The target was a DUF5329 family protein from Algiphilus sp.

Target sequence: MRRLRWGLLALILIVPPSAAAPVEEIRALIEDVAASDCRFYRNGEWHTAEAAAAHLRRKLRIARWMGRSGTAEDFIEQAGSRSSVSGERYRVQCTDEAPRDSADWLRELLRAVRATDDAGAAAR

Starting minibinder: NKKKKIKKIIKKIKEVMKEIYKVIKKLEKLGKNKKHKKEDKEEELDDLIEVLINLFIQLINLA

The predicted pose of the binder on its target:
Amino acid sequence: MRRLRWGLLALILIVPPSAAAPVEEIRALIEDVAASDCRFYRNGEWHTAEAAAAHLRRKLRIARWMGRSGTAEDFIEQAGSRSSVSGERYRVQCTDEAPRDSADWLRELLRAVRATDDAGAAAR
Amino acid sequence: NKKKKIKKIIKKIKEVMKEIYKVIKKLEKLGKNKKHKKEDKEEELDDLIEVLINLFIQLINLA
Repeated sequence: MRRLRWGLLALILIVPPSAAAPVEEIRALIEDVAASDCRFYRNGEWHTAEAAAAHLRRKLRIARWMGRSGTAEDFIEQAGSRSSVSGERYRVQCTDEAPRDSADWLRELLRAVRATDDAGAAAR
Repeated sequence: NKKKKIKKIIKKIKEVMKEIYKVIKKLEKLGKNKKHKKEDKEEELDDLIEVLINLFIQLINLA
């Protein structure tokens, strides 16, 4: 008996649209910020992880209103890197380590998010 | 086409203006608050005003 190839056609149709993937990556990134045990420097003050995540959620809404559908890397560069008021770069401090550039730290998180997505896709 | 794009931009302008109003109300409520809390809300307002300006520029360029 010959196998029917209908299942292969269904798998081709399941390819996710690229526009949905960047937004989901950005949301996962923001959730990782909220769950972190770090503090975040902007505009002369250190903020909690929850406050930093809320700040990034506002930036994401703004980007969507401007019709920006760029990558998660674009979001980090445009919204997660520096203050529009002072021009000063955002910083993050996790544990007792020295503060570091938030954009660099966010790019590390993005790589971890993508590694998790690859493992999840393989498990399916 | 241009008419569909213009309608979308106008809808986004209305949404952004609602958010600007909310931020302005929050700033009025803060009144006597510390400088840094006001600066955070002022940054949010500046971001929204930039979006509004960009949307108006997009609208002008389509006309």

Everything said here about structures and binding comes from computational prediction, not from measurement.

## Step 1: Position 19

Bearing the change of glutamate 19 to arginine, the binder was predicted to bind about as before. Neither version could be placed confidently on the target, so we had no contacts with which to interpret this charge reversal in the first helix. The starting design stayed.

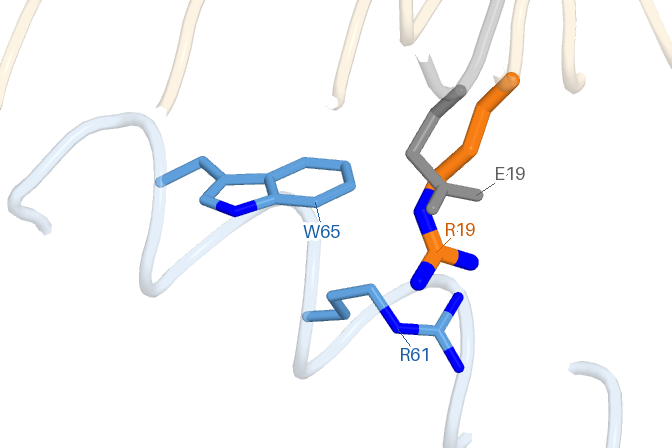
Glutamate 19 to arginine near target Arg61 and Trp65, with the old side chain gray, the new one orange and target residues blue. Throughout, dashed lines are the polar contacts of just the one model drawn; the text goes by what most predictions agree on, which may be fewer bonds.

## Step 2: Position 48

Applied to the binder's second helix, leucine 48 to lysine was predicted to be roughly neutral. Trading a hydrophobic side chain for a charged one left the placement uncertain, and the change was dropped.

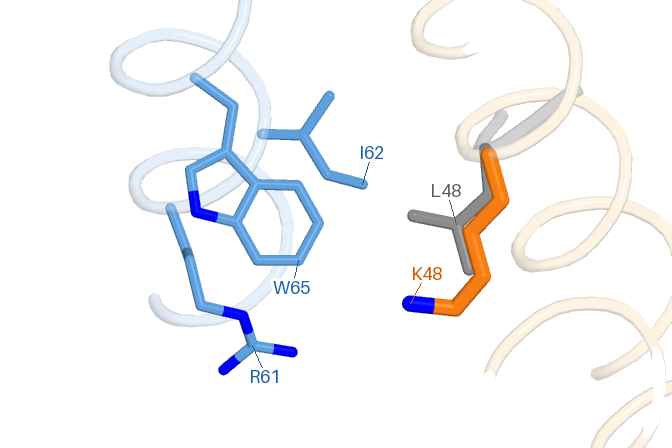
Leucine 48 to lysine, with target Arg61, Ile62 and Trp65.

## Step 3: Position 43

Now, when it came to glutamate 43 to serine, predicted binding got worse. The second helix lost a long acidic side chain, but without a reliable complex for either version, contacts could not tell us why that mattered. Glutamate stayed.

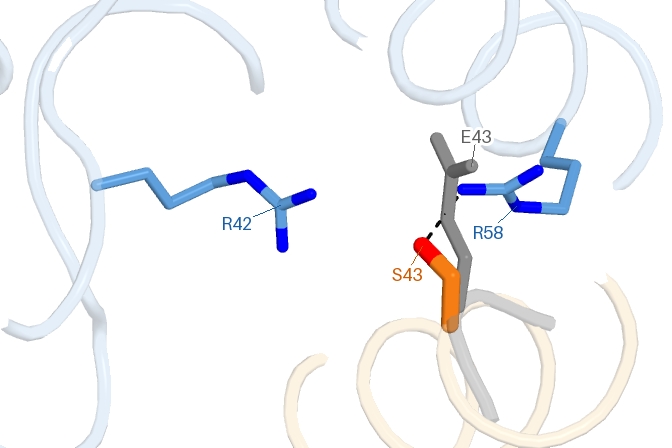
Glutamate 43 to serine, with target Arg42 and Arg58 and the old binder overlaid on the new pose.

## Step 4: Position 58

Relative to the best design so far, the variant with glutamine 58 to arginine was predicted to bind better. For the first time, the binder had a well-defined position on the target, with its new arginine, late in the second helix, hydrogen bonding to the backbone of target Trp65. Arginine's long reach and hydrogen-bond donors may have helped anchor that end. This change was carried forward.

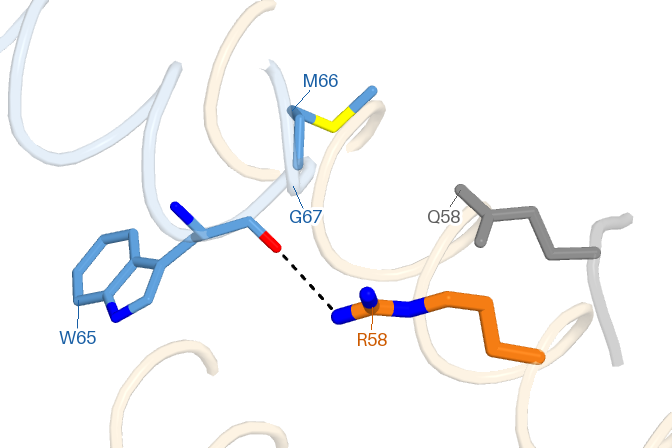
Glutamine 58 to arginine, with target Trp65, Met66 and Gly67.

## Step 5: Position 43 again

Glutamate 43 to tyrosine was a large loss for predicted binding. The binder's glutamate had formed a salt bridge with target Lys59, hydrogen bonded to Asn43 and Tyr90, and rested against Ser83. With tyrosine, the placement became unreliable again. Presumably a bulky, neutral ring could not replace a carboxylate in that polar network, and the change was discarded.

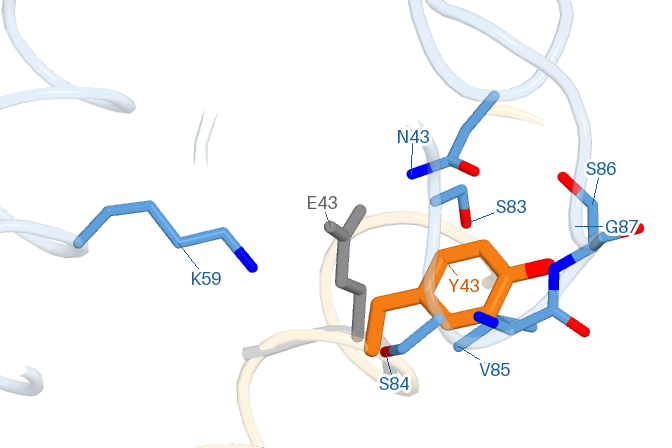
Glutamate 43 to tyrosine, overlaid on the earlier pose, with target Asn43, Lys59 and Ser83.

## Step 6: Position 39

With glutamate 39 changed to aspartate, the binder's modelled affinity was about the same. Both acids lay against target Asn43 and Val85, suggesting that length mattered little at this second-helix position. Elsewhere, binder Glu43 gained a hydrogen bond to target Ser83, and binder Asp47 lost its packing against target Lys59. The change was not kept.

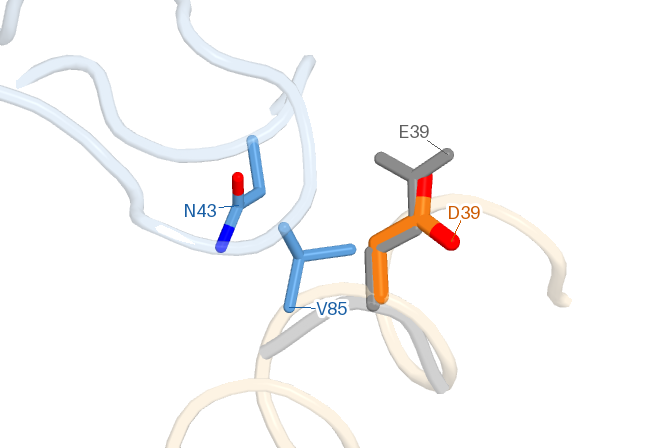
Glutamate 39 to aspartate, with target Asn43 and Val85.

## Step 7: Position 37

In this binder, lysine 37 to isoleucine was predicted to make little difference. Either side chain only grazed target Glu45, so this part of the second helix seemed peripheral. Binder Asp47 again lost its packing against target Lys59, and lysine stayed.

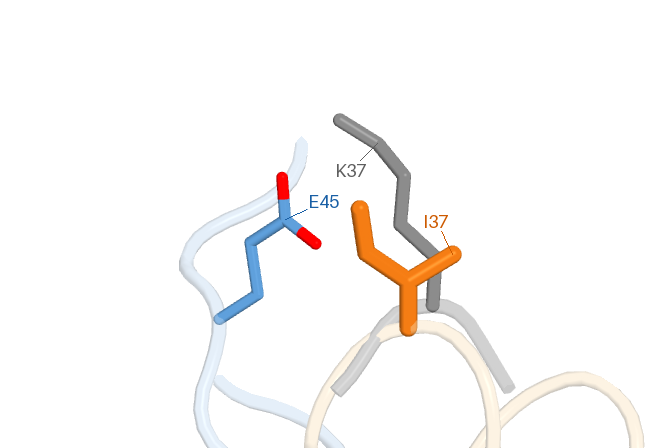
Lysine 37 to isoleucine, with target Glu45.

## Step 8: Position 40

As for aspartate 40 to asparagine, computed binding got worse. From the second helix, aspartate had made a salt bridge with target Arg42 and a hydrogen bond to target Asn43; the variant could not be placed with confidence. Asparagine is nearly the same size but neutral, which pointed to the charge as the important feature. Aspartate stayed.

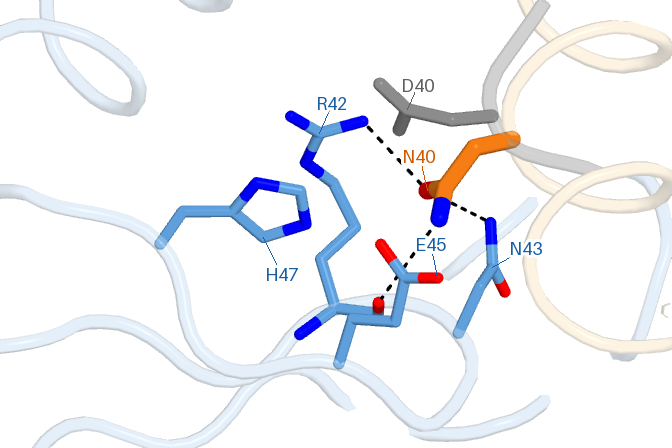
Aspartate 40 to asparagine, with target Arg42, Asn43, Glu45 and His47.

## Step 9: Position 42

Compared with the best design so far, the variant with glutamate 42 to methionine was expected to bind about equally well. This second-helix glutamate had leaned on target Val85, whereas methionine only brushed it. The greasier side chain apparently found nothing extra to grip, and was not adopted.

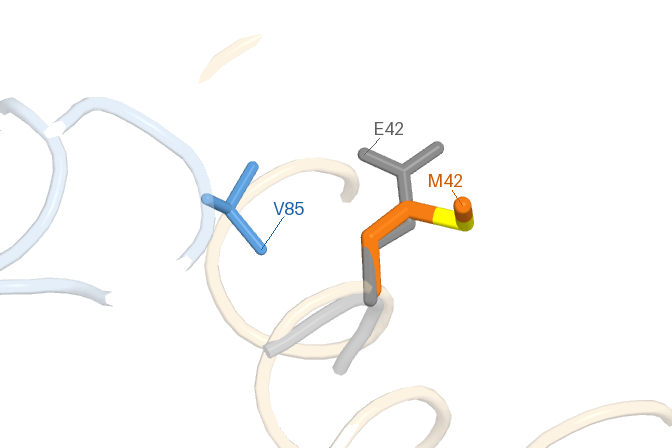
Glutamate 42 to methionine, with target Val85.

## Step 10: Position 39 again

Glutamate 39 to leucine was a gain for predicted binding, and was carried forward. Leucine kept the contact with target Asn43 but gave up Val85. Binder Glu43 gained a hydrogen bond to target Ser83, while binder Asp47 lost packing against target Lys59. Those two shifts had also come with aspartate 39, to no benefit, so the contacts did not explain the gain. Perhaps removing a charge from this acidic stretch helped.

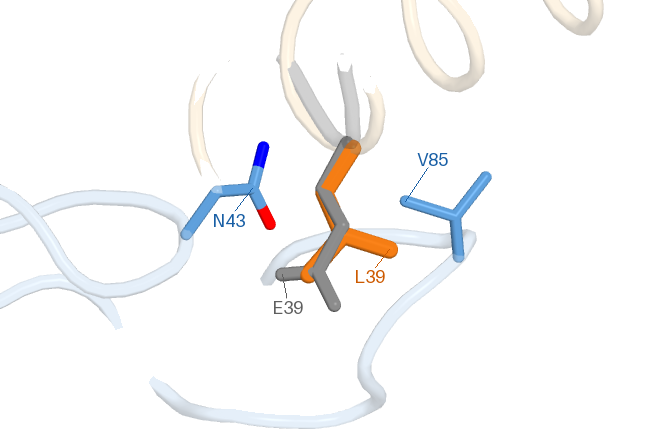
Glutamate 39 to leucine, with target Asn43 and Val85.

## Step 11: Position 47

Carrying aspartate 47 to tryptophan, the binder was predicted to bind far less strongly. This mid-helix aspartate had formed a salt bridge with target Lys59 and touched Ile62. Tryptophan touched both and also reached target Ala63, Gln78 and Ala79, but the salt bridge was gone.

Although binder Glu19 now met target Trp65, binder Asn54 left target Met66, and binder Arg58 lost its bond to the Trp65 backbone. The large ring may have disturbed the seating of the second helix. It was rejected.

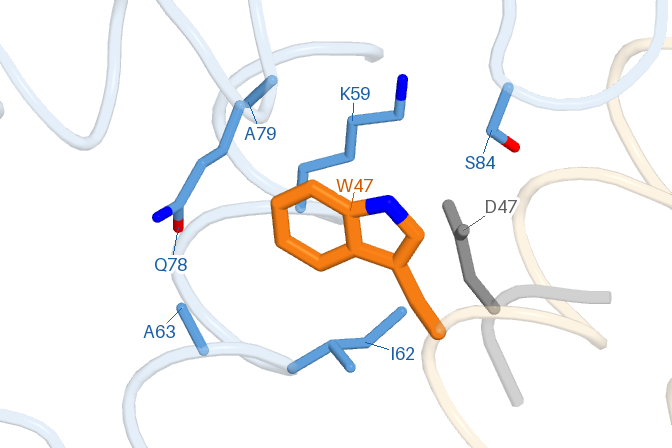
Aspartate 47 to tryptophan, with target Lys59, Ile62, Ala63, Gln78 and Ala79.

## Step 12: Positions 15, 39, 44 and 54

Applied together, glutamate 15 to leucine, leucine 39 to alanine, glutamate 44 to serine and asparagine 54 to leucine were predicted to be highly detrimental. In the first helix, position 15 lost its faint touch on target Trp65. In the second, positions 39 and 54 still met target Asn43 and Met66, respectively, but Ser44 only grazed target Arg58, where glutamate had made a salt bridge.

Binder Glu43 also lost its hydrogen bond to target Ser83, while binder Arg58 gained one to the backbone of target Met66. The missing salt bridge was a plausible cause, though no change was isolated. None was kept.

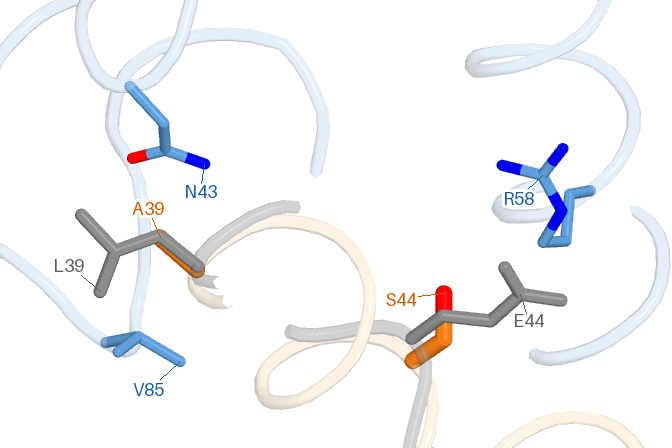
Leucine 39 to alanine and glutamate 44 to serine, with target Asn43, Arg58 and Val85.

## Step 13: Positions 39, 40, 50 and 58

When it came to leucine 39 to tyrosine, aspartate 40 to glutamine, glutamate 50 to methionine and arginine 58 to asparagine, predicted binding got far worse. The old residues had engaged target Arg42, Asn43, Trp65 and Met66; the variant had no dependable placement. Earlier steps made the loss of binder Asp40 and Arg58 suspect, but we could not apportion blame. The set was dropped.

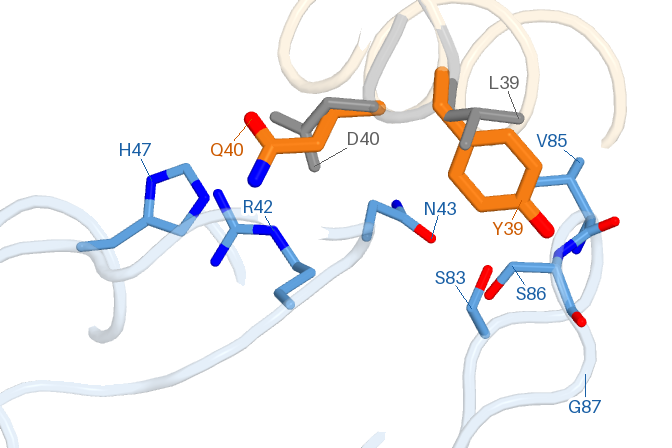
Leucine 39 to tyrosine and aspartate 40 to glutamine, overlaid on the earlier pose, with target Arg42, Asn43 and Val85.

## Step 14: Positions 39, 43, 46 and 50

Relative to the best design so far, a variant combining leucine 39 to phenylalanine, glutamate 43 to phenylalanine, aspartate 46 to glutamate and glutamate 50 to aspartate was predicted to bind far worse. The binder sat differently. Its position 39 moved from target Asn43 to Ala63, Met66 and Arg68, and position 43 traded its polar network for packing against target Lys59, Ile62, Gln78 and Ala79.

Binder positions 46 and 50 left target Ser84 and Met66, respectively, and both paired with target Arg58, with Asp50 also reaching target Arg42 and His55. These new contacts apparently could not replace the old ones, and the set was discarded.

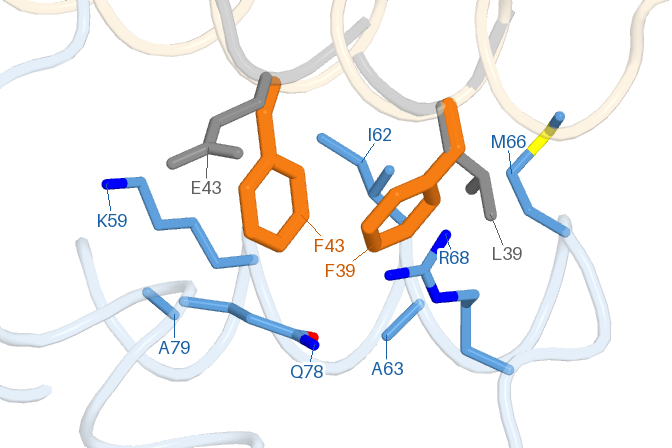
Glutamate 43 and leucine 39 each to phenylalanine, with target Lys59, Ile62 and Met66 and the old binder overlaid on the new pose.

## Step 15: Positions 36, 39, 43 and 54

Together, histidine 36 to glutamate, leucine 39 to tryptophan, glutamate 43 to leucine and asparagine 54 to lysine were a large loss for modelled binding. Binder His36 had hydrogen bonded to the backbone of target Asn43, and the others had reached target residues including Asn43, Lys59 and Met66. Now no trustworthy arrangement emerged. Removing binder Glu43 again accompanied a predicted decline, though the other changes could have contributed. None survived.

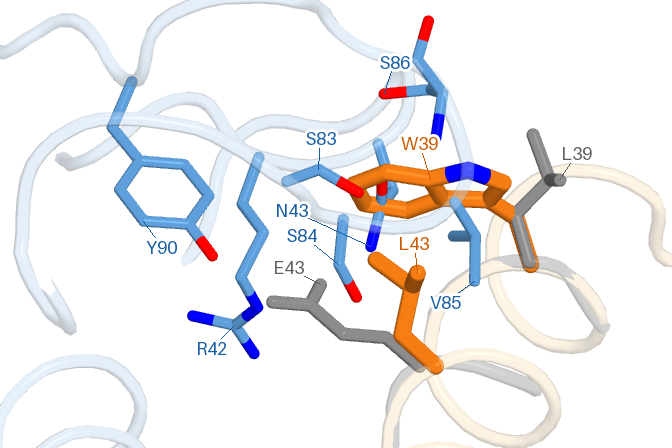
Glutamate 43 to leucine and leucine 39 to tryptophan, overlaid on the earlier pose, with target Asn43, Ser83, Val85 and Tyr90.

## Step 16: Positions 12, 36, 46 and 51

Bearing lysine 12 to aspartate, histidine 36 to glycine, aspartate 46 to lysine and valine 51 to alanine, the binder was predicted to bind more strongly. Its position 12 still lay against target Trp65, while Gly36 gave up the backbone bond to target Asn43. Binder Lys46 rested on target Ser84 and Val85, replacing a hydrogen bond to Ser84. Binder Ala51 only skimmed target Ile62, Trp65 and Met66, where valine had packed.

Elsewhere, binder Glu15 settled against target Trp65, Glu19 gained a salt bridge with target Arg61, and Asp47 hydrogen bonded to target Ser84. Binder Glu43 lost its bond to target Ser83, and Glu44 its packing against target Arg58. Smaller side chains may have let the helices settle differently, but no single change could take the credit. All four were kept.

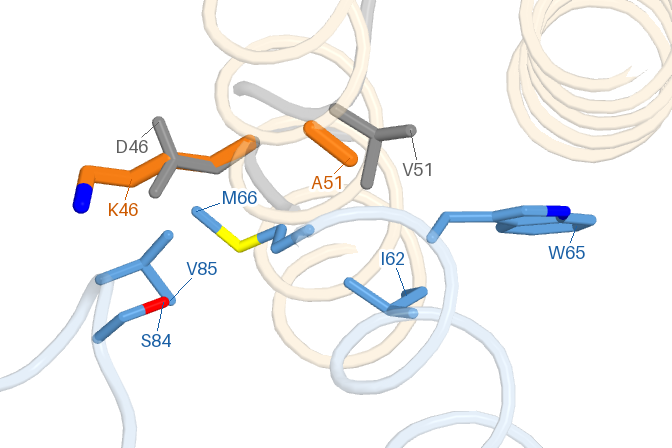
Valine 51 to alanine and aspartate 46 to lysine, with target Ile62, Trp65, Met66, Ser84 and Val85.

## What the predictions favored

That design was the best overall, with a confidently modelled interface and far better predicted binding than the start.

Final sequence: NKKKKIKKIIKDIKEVMKEIYKVIKKLEKLGKNKKGKKLDKEEELKDLIEALINLFIRLINLA

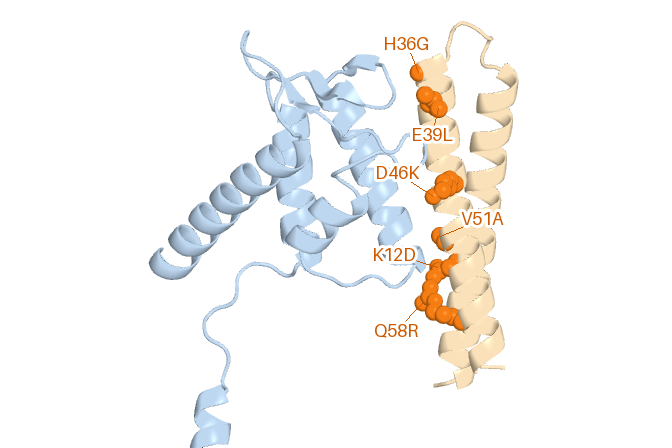
The whole final complex, with the target pale blue, the binder pale orange and side chains that differ from the start as orange spheres.

So what did this target want? The predictions favored an acidic stripe along the binder's second helix: Asp40 facing target Arg42, Glu43 and Asp47 facing target Lys59, and, on less direct evidence, Glu44 facing target Arg58. They also favored leucine at binder position 39, against target Asn43, and arginine at 58, reaching the backbone of target Trp65.

Around that tryptophan lay binder Asp12, Glu15, Val16, Glu19 and Leu48, while binder Asn54 covered target Met66, though their individual contributions were not established. Binder positions 37 and 42 each tolerated a hydrophobic replacement. What the predictions argued against was neutralizing the acidic stripe, and above all putting large aromatic rings at binder positions 43 or 47, even when a ring touched more of the target.